The target is uL23, a protein of the large ribosomal subunit of Thermus thermophilus. Its site combines an exposed strand, hydrophobic helix faces and loops rich in lysine and arginine.

Target sequence: MKTAYDVILAPVLSEKAYAGFAEGKYTFWVHPKATKTEIKNAVETAFKVKVVKVNTLHVRGKKKRLGRYLGKRPDRKKAIVQVAPGQKIEALEGLI

Starting binder, an antibody Fv: VH: QVQLVQSGAEVKKPGSSVKVSCKASGYRVKQYRIHWVRQAPGQGLEWMGEIWLLLDAKDYNQRFKGRVTITADESTSTAYMELSSLRSEDTAVYYCARLPEYYDPEISIWGQGTLVTVSS VL: DIVMTQTPLSLSVTPGQPASISCRSSQSLDPNSYLLNLHWYLQKPGQSPQLLIYEISNRASGVPDRFSGSGSGTDFTLKISRVEAEDVGVYYCMQNLQSPYTFGQGTKLEIK

A model of the two together, with the target as the first chain:
């Protein structure tokens, strides 16, 4: 079982992500292997809110040369988390 | 400009405690992980632990668990590391730092270091 | 704990000559074969450590292109194609794959 620190890596605070705050949507970088259930539990535990939906997006890693070997930066994962109506994550809104 | 500014050098007796401060300017301490790393004289670097105040998350090197407490105060944008039950081998320069992160791997910001001398 | 082992522990190099520092981890630092919880720091005399190379092979801002990093899995190398006097200091590799984060023992670089 992963802890919240192992699942939630950073908030995403782009203009697009910020626009979602009004709809109770919050975006995070999450561990690439985190499941939707793990993400839901991590957010609920860390921020004491009810999560009603989790959507995930894979962001492909850029290729790079590692000596003679063609490598790739790890794929990253975003999660868009919908909190219950009437709730908000005030800790994230205070960062903006 | 982003800076980490640490408290001044301290001389301590064995058995006592020390608390080193690390003030972040140019950003909010809550937003980023702050790490603590020490270096004994003539020795290498040793990671002690980290705090990420946004998630109320702390992680400690097991070698120091029980003696190290890492905290932060968002209102003053300051992180703290407290080491208790000091011994002579705890004599070291203590750094606070931002280290490479998964989503921002080029980050490296170090405080100037705080010399803690433990002598009988 | 992941043990990081550097070789050599010290180097004495004639200006203009190449240098190479090896870092070996006790377990793989990239669970897929591409990436890279391995970073290199330089600590110049009397200074805080400064990031030199991040994620194996990327030079940090302001780092000259005579520095390069390579490797995968458990074996990593820092190379200086042409050593200069300003390169004097102690070089550390660091892993941040898992807690506790660990550093190599350091490699002291001196000019002959």
């Amino acid at each position: 079982m992963k802890t919240a620190y192992d699942v939630i890596l950073a908030p995403v605070l782009s203009e697009k992500a910020y626009a979602g705050f009004a709809e109770g949507k919050y975006t995070f970088w999450v561990h690439p292997k985190a499941t939707k259930t793990e993400i839901k539990n991590a957010v609920e535990t860390a921020f004491k809110v009810k999560v009603v939906k989790v959507n995930t997006l894979h962001v492909r890693g850029k290729k790079k040369r590692l000596g003679r070997y063609l490598g790739k930066r790890p794929d990253r994962k975003k999660a868009i988390v919908q909190v219950a109506p009437g709730q908000k994550i005030e800790a994230l809104e205070g960062l903006i | 400009q982003v800076q980490l500014v640490q408290s001044g050098a301290e001389v301590k007796k064995p058995g006592s405690s020390v608390k080193v401060s690390c003030k972040a300017s140019g950003y909010r301490v809550k937003q980023y992980r702050i790490h603590w790393v020490r270096q004994a004289p003539g020795q290498g670097l040793e990671w002690m632990g980290e705090i990420w105040l946004l998630l109320d998350a702390k992680d400690y090197n097991q070698r120091f668990k029980g003696r190290v407490t890492i905290t932060a105060d968002e209102s003053t944008s300051t992180a703290y590391m407290e080491l208790s039950s000091l011994r002579s081998e705890d004599t070291a320069v203590y750094y606070c730092a931002r280290l490479p992160e998964y989503y921002d791997p080029e980050i490296s910001i170090w405080g100037q270091g705080t010399l803690v001398t433990v002598s009988s | 704990d992941i043990v990081m082992t550097q070789t050599p522990l010290s180097l004495s190099v004639t200006p203009g000559q190449p240098a190479s520092i090896s870092c070996r981890s006790s377990q793989s630092l990239d669970p897929n074969s591409y990436l890279l919880n391995l970073h290199w720091y330089l600590q110049k005399p009397g200074q805080s450590p400064q990031l030199l190379i991040y994620e194996i092979s990327n030079r940090a801002s302001g780092v000259p292109d005579r520095f390069s990093g390579s490797g995968s899995g458990t074996d990593f190398t820092l190379k200086i194609s042409r050593v200069e006097a300003e390169d004097v200091g102690v070089y550390y590799c660091m892993q941040n794959l898992q807690s506790p984060y660990t550093f190599g023992q350091g490699t002291k670089l001196e000019i002959k």

Everything said here about structure and binding comes from computation, not measurement. Numbering runs sequentially along each chain and follows no antibody scheme.

At the start, heavy-chain W52 and Y103 cover target L9 and A10, while heavy-chain L54 and L55 meet nearby hydrophobic residues. Light-chain E55 forms a salt bridge with target R73. Each mutant is compared with the working design, the best so far.

## Mutant 1

What is the verdict on heavy-chain R33->V: tighter, looser or the same? Predicted looser. In CDR-H1, the arginine hydrogen-bonds to the backbone of target L9. Valine's side chain cannot, which probably explains the loss, although the mutant cannot be placed reliably on the target. Arginine stays.

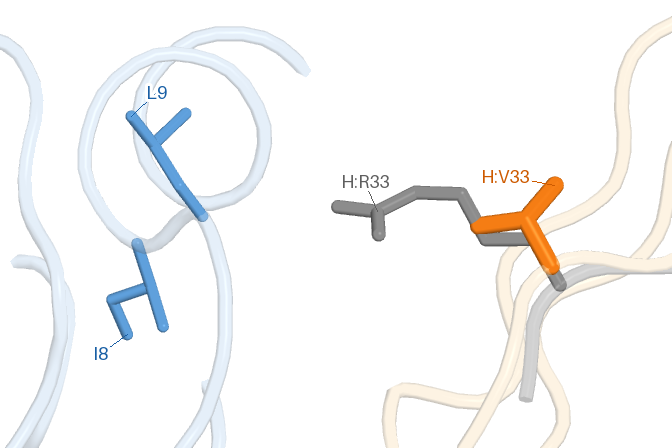
Heavy-chain R33->V near target I8 and L9, with the old side chain gray, the new one orange and target residues blue. Here and below, any dashes link polar atoms that lie close in one sampled model; the text goes by what most predictions agree on, which may be fewer bonds.

## Mutant 2

Briefly, what does heavy-chain K30->W do to binding? Little, by prediction. This CDR-H1 lysine rests against target L95. The mutant's placement is uncertain, so whether tryptophan replaces that contact is unknown. The edit is dropped.

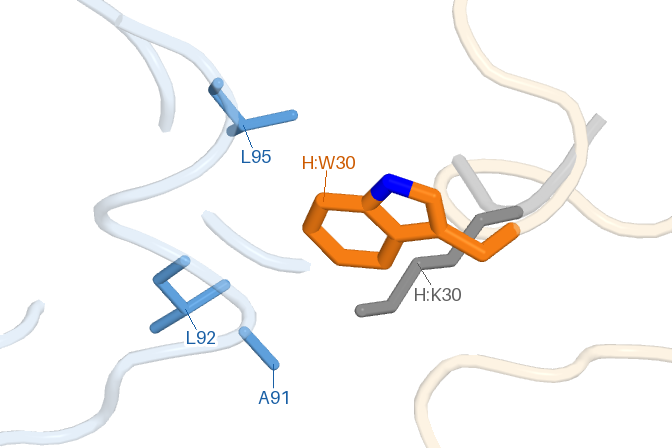
Heavy-chain K30->W near target A91, L92 and L95.

## Mutant 3

Would heavy-chain K30->L / light-chain L35->N / light-chain L36->N bind more tightly or more loosely than the working design? Neither; predicted binding is about equal. Leucine keeps the contact with target L95, suggesting that a hydrocarbon chain suffices there. Neither CDR-L1 position holds a steady contact before or after.

The binder shifts: heavy-chain R28 and R33 gain hydrogen bonds to the target backbone, while heavy-chain W52 and L54 lose target P11 and L95, respectively. These changes may cancel out. None of the edits is kept.

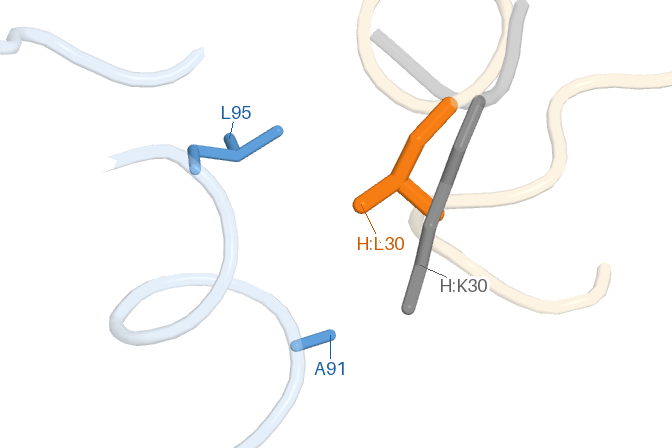
Heavy-chain K30->L near target A91 and L95.

## Mutant 4

What's the likely effect of light-chain S33->K? A predicted loss in binding. This CDR-L1 serine has no steady target partner, and the mutant has no dependable pose, so contacts do not explain the result. Serine stays.

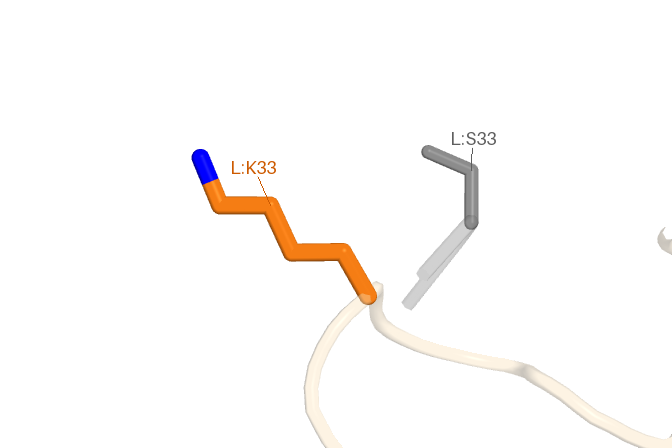
Light-chain S33->K, with the old binder laid onto the new pose.

## Mutant 5

Plainly, does light-chain L36->R help or harm? It slightly harms predicted binding. The CDR-L1 leucine has no steady contact to lose, and the arginine's position is unresolved. Repulsion from the target's basic loops is only a possibility. The edit is dropped.

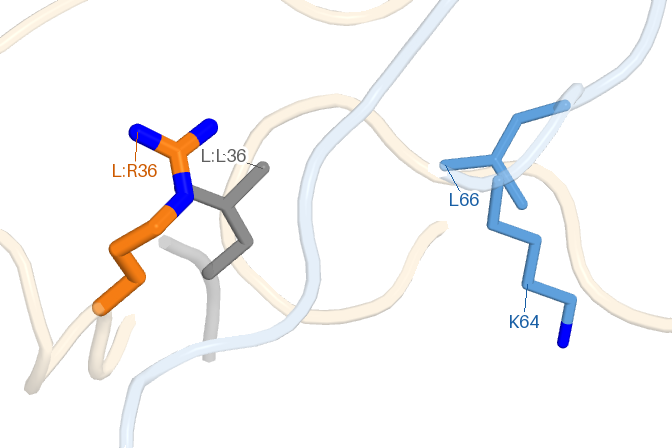
Light-chain L36->R near target K64 and L66.

## Mutant 6

Tighter, looser or the same with heavy-chain Q31->Y / heavy-chain Y102->W / light-chain E55->D? Predicted looser. Beforehand, heavy-chain Q31 touches target L95, and light-chain E55 pairs with target R73. Heavy-chain Y102, in CDR-H3, lies against target L9 and R76 and hydrogen-bonds to the backbone of target D75.

Larger rings might crowd the interface, and the shorter aspartate might miss its partner. With no trustworthy pose and no edit tested alone, the cause stays open. All are discarded.

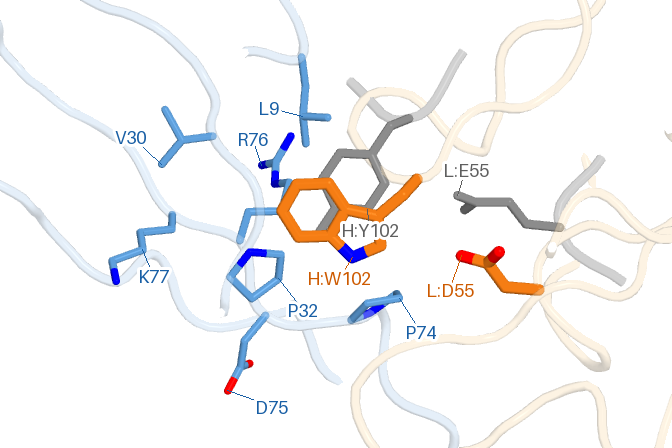
Heavy-chain Y102->W / light-chain E55->D, with target residues including L9, P74, D75 and R76.

## Mutant 7

In brief, how does heavy-chain Q31->A affect binding? It improves it, by prediction. Like glutamine, alanine at this CDR-H1 position touches target L95. Heavy-chain K30 gains contact with target A91, while heavy-chain L54 loses target L95. A small nonpolar side chain may suit this hydrophobic patch better than a flexible amide. The edit enters the working design.

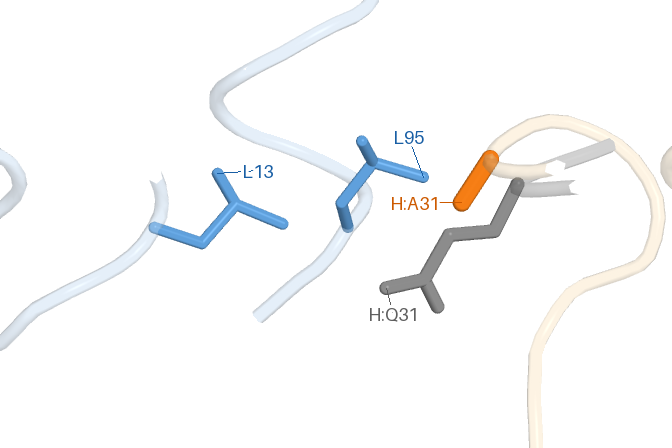
Heavy-chain Q31->A near target L13 and L95.

## Mutant 8

Would light-chain N32->W / L36->M / S57->E tighten or loosen binding? Neither, in the prediction. Light-chain position 32 remains without a steady contact. Methionine trades leucine's contact with target P74 for target G71, K72 and R73. In CDR-L2, serine only grazes target K64 and L66, whereas glutamate meets target Y69 and forms a salt bridge with target K72.

Elsewhere, heavy-chain Y103 gains a hydrogen bond to the target backbone and heavy-chain Y102 loses one. The new contacts bring no net benefit, and the edits are set aside.

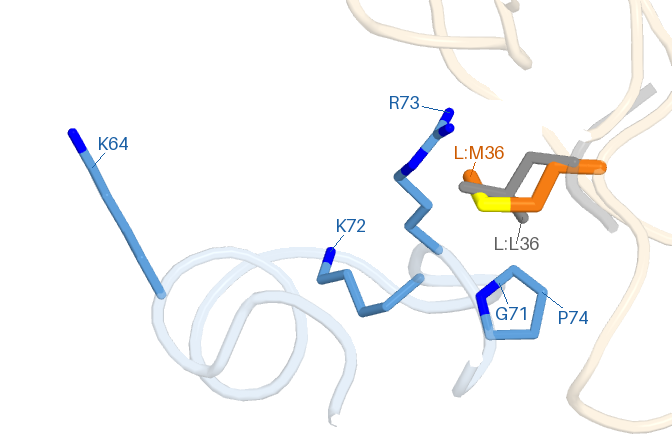
Light-chain L36->M near target K64, G71, K72, R73 and P74.

## Mutant 9

What is heavy-chain W52->Y likely to do? It is expected to weaken binding. In the working design, this CDR-H2 tryptophan covers target I8, L9 and A10. Tyrosine's hydroxyl may be costly to bury on that nonpolar stretch, though no reliable pose confirms this. The edit is not kept.

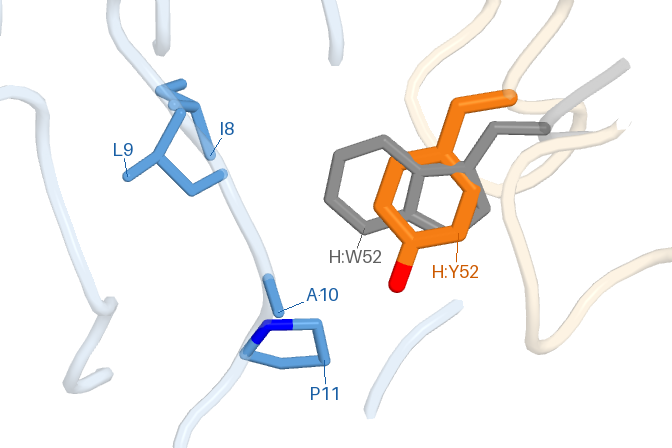
Heavy-chain W52->Y near target I8, L9, A10 and P11.

## Mutant 10

Does heavy-chain W52->F help or harm? It helps predicted binding greatly. The ring now meets target Y5, I8 and L9, giving up target A10. The binder shifts, so heavy-chain A31 moves from target L95 to P11 and heavy-chain Y32 reaches target A10. Heavy-chain K30 gains a hydrogen bond to the backbone of target A91, while heavy-chain Y102 loses its bond to target D75.

Phenylalanine differs from tyrosine only by the hydroxyl, so this position appears to favor a ring that is both compact and nonpolar. The edit joins the working design.

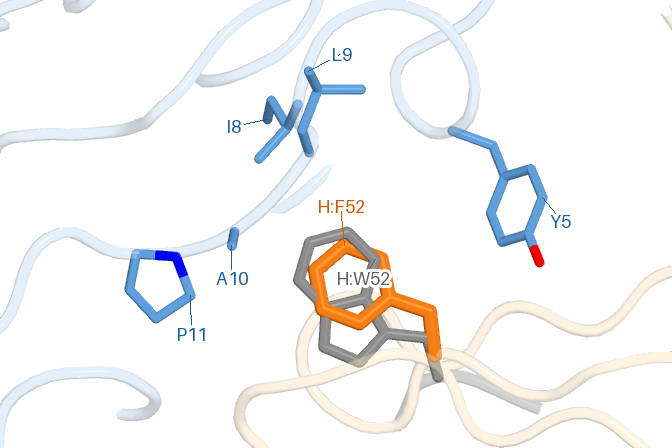
Heavy-chain W52->F near target Y5, I8, L9, A10 and P11.

## Mutant 11

What is the verdict on heavy-chain K58->Y? About the same predicted binding. The CDR-H2 lysine merely brushes target Y5, and tyrosine finds no steady partner, suggesting a peripheral position. Among other changes, target Y5 gains contact with heavy-chain R33 and loses heavy-chain D59. The edit is dropped.

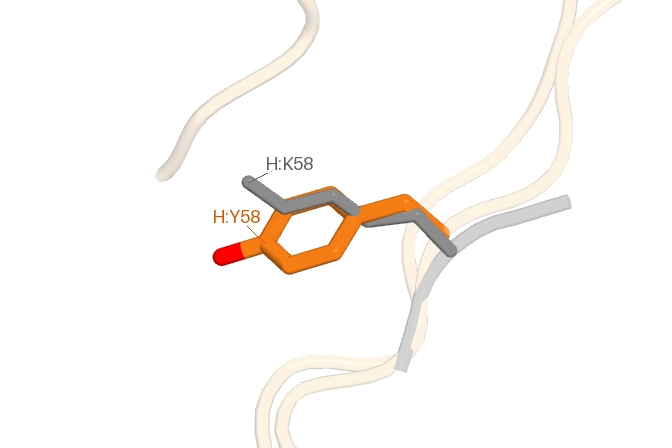
A close view of heavy-chain K58->Y.

## Mutant 12

Briefly, light-chain N58->W and binding? No real effect is predicted. The CDR-L2 asparagine hardly reaches target K72, whereas tryptophan spreads across target K62, K63, K64, K72 and R73. Covering these flexible, charged side chains may be worth little, and heavy-chain K30 loses its hydrogen bond to target A91. Asparagine stays.

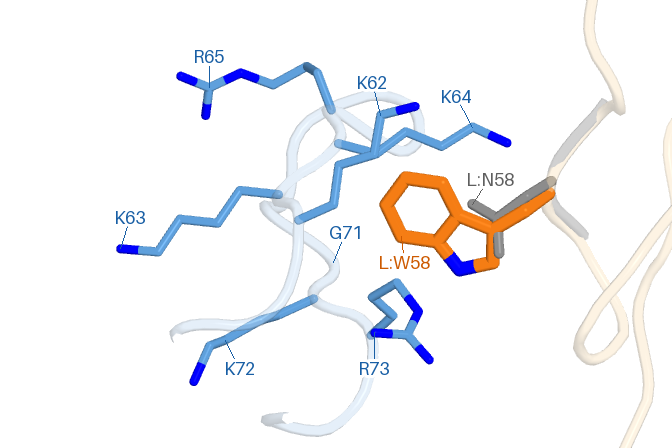
Light-chain N58->W, with target residues including K62, K63, K64, K72 and R73.

## Mutant 13

Would light-chain S57->M bind more tightly or more loosely than the working design? Neither; it is expected to bind about as well. Serine now has no steady contact, and methionine only skims target G71, probably burying too little surface to matter. Hydrogen bonds are both gained and lost elsewhere. The edit is not kept.

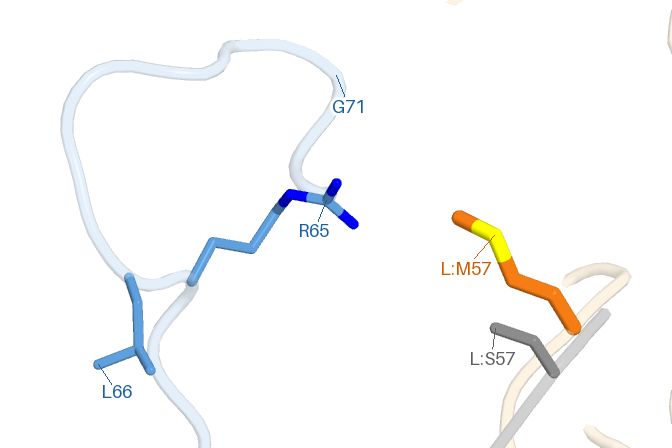
Light-chain S57->M near target R65, L66 and G71.

## Mutant 14

What's the likely effect of heavy-chain V29->L / heavy-chain K58->T / light-chain N32->D? A predicted gain in binding. In CDR-L1, asparagine scarcely reaches target K33, whereas aspartate lies against it and forms a salt bridge. Heavy-chain position 29 still has no steady contact, and heavy-chain position 58 still only grazes target Y5. The charge pair is a plausible cause, but no mutant isolates it. All three edits are kept.

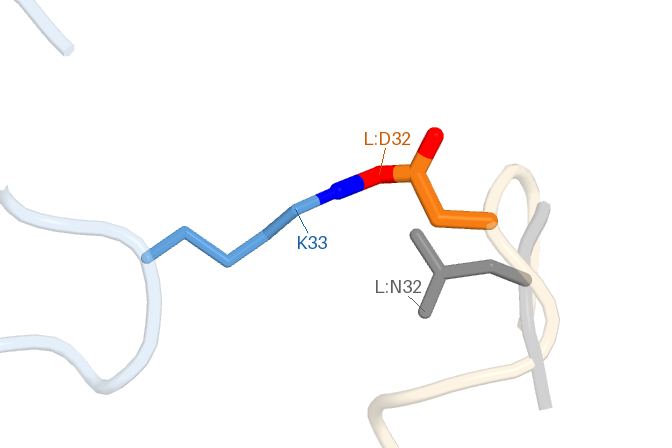
Light-chain N32->D near target K33.

## The best design

Mutant 14 ranks best overall, with predicted binding far better than the start's. It carries heavy-chain V29->L / Q31->A / W52->F / K58->T and light-chain N32->D, and its interface is modelled with confidence.

Final sequence: VH: QVQLVQSGAEVKKPGSSVKVSCKASGYRLKAYRIHWVRQAPGQGLEWMGEIFLLLDATDYNQRFKGRVTITADESTSTAYMELSSLRSEDTAVYYCARLPEYYDPEISIWGQGTLVTVSS VL: DIVMTQTPLSLSVTPGQPASISCRSSQSLDPDSYLLNLHWYLQKPGQSPQLLIYEISNRASGVPDRFSGSGSGTDFTLKISRVEAEDVGVYYCMQNLQSPYTFGQGTKLEIK

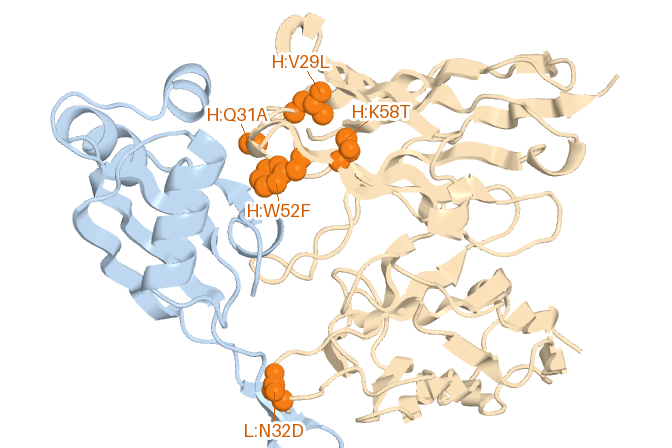
The whole final complex, with the target pale blue, the binder pale orange and side chains that differ from the start as orange spheres.

## What this target wants

The predictions favor a nonpolar CDR-H2 core, with heavy-chain F52, L54 and L55 covering target Y5, I8, L9, P11 and F47. Beside it, they favor a small side chain at heavy-chain position 31 and arginine at heavy-chain position 33 to hydrogen-bond with the target backbone. Aromatic heavy-chain Y102 and Y103 extend the interface from target L9 to W29, H31 and P32. At the edge, acidic light-chain D32 and E55 pair with target K33 and R73, respectively.

The predictions argue against tyrosine or tryptophan at heavy-chain position 52, valine at heavy-chain position 33, and positive charge at light-chain position 33 or, more mildly, 36. Extra bulk at the rim can add contacts without improving predicted binding.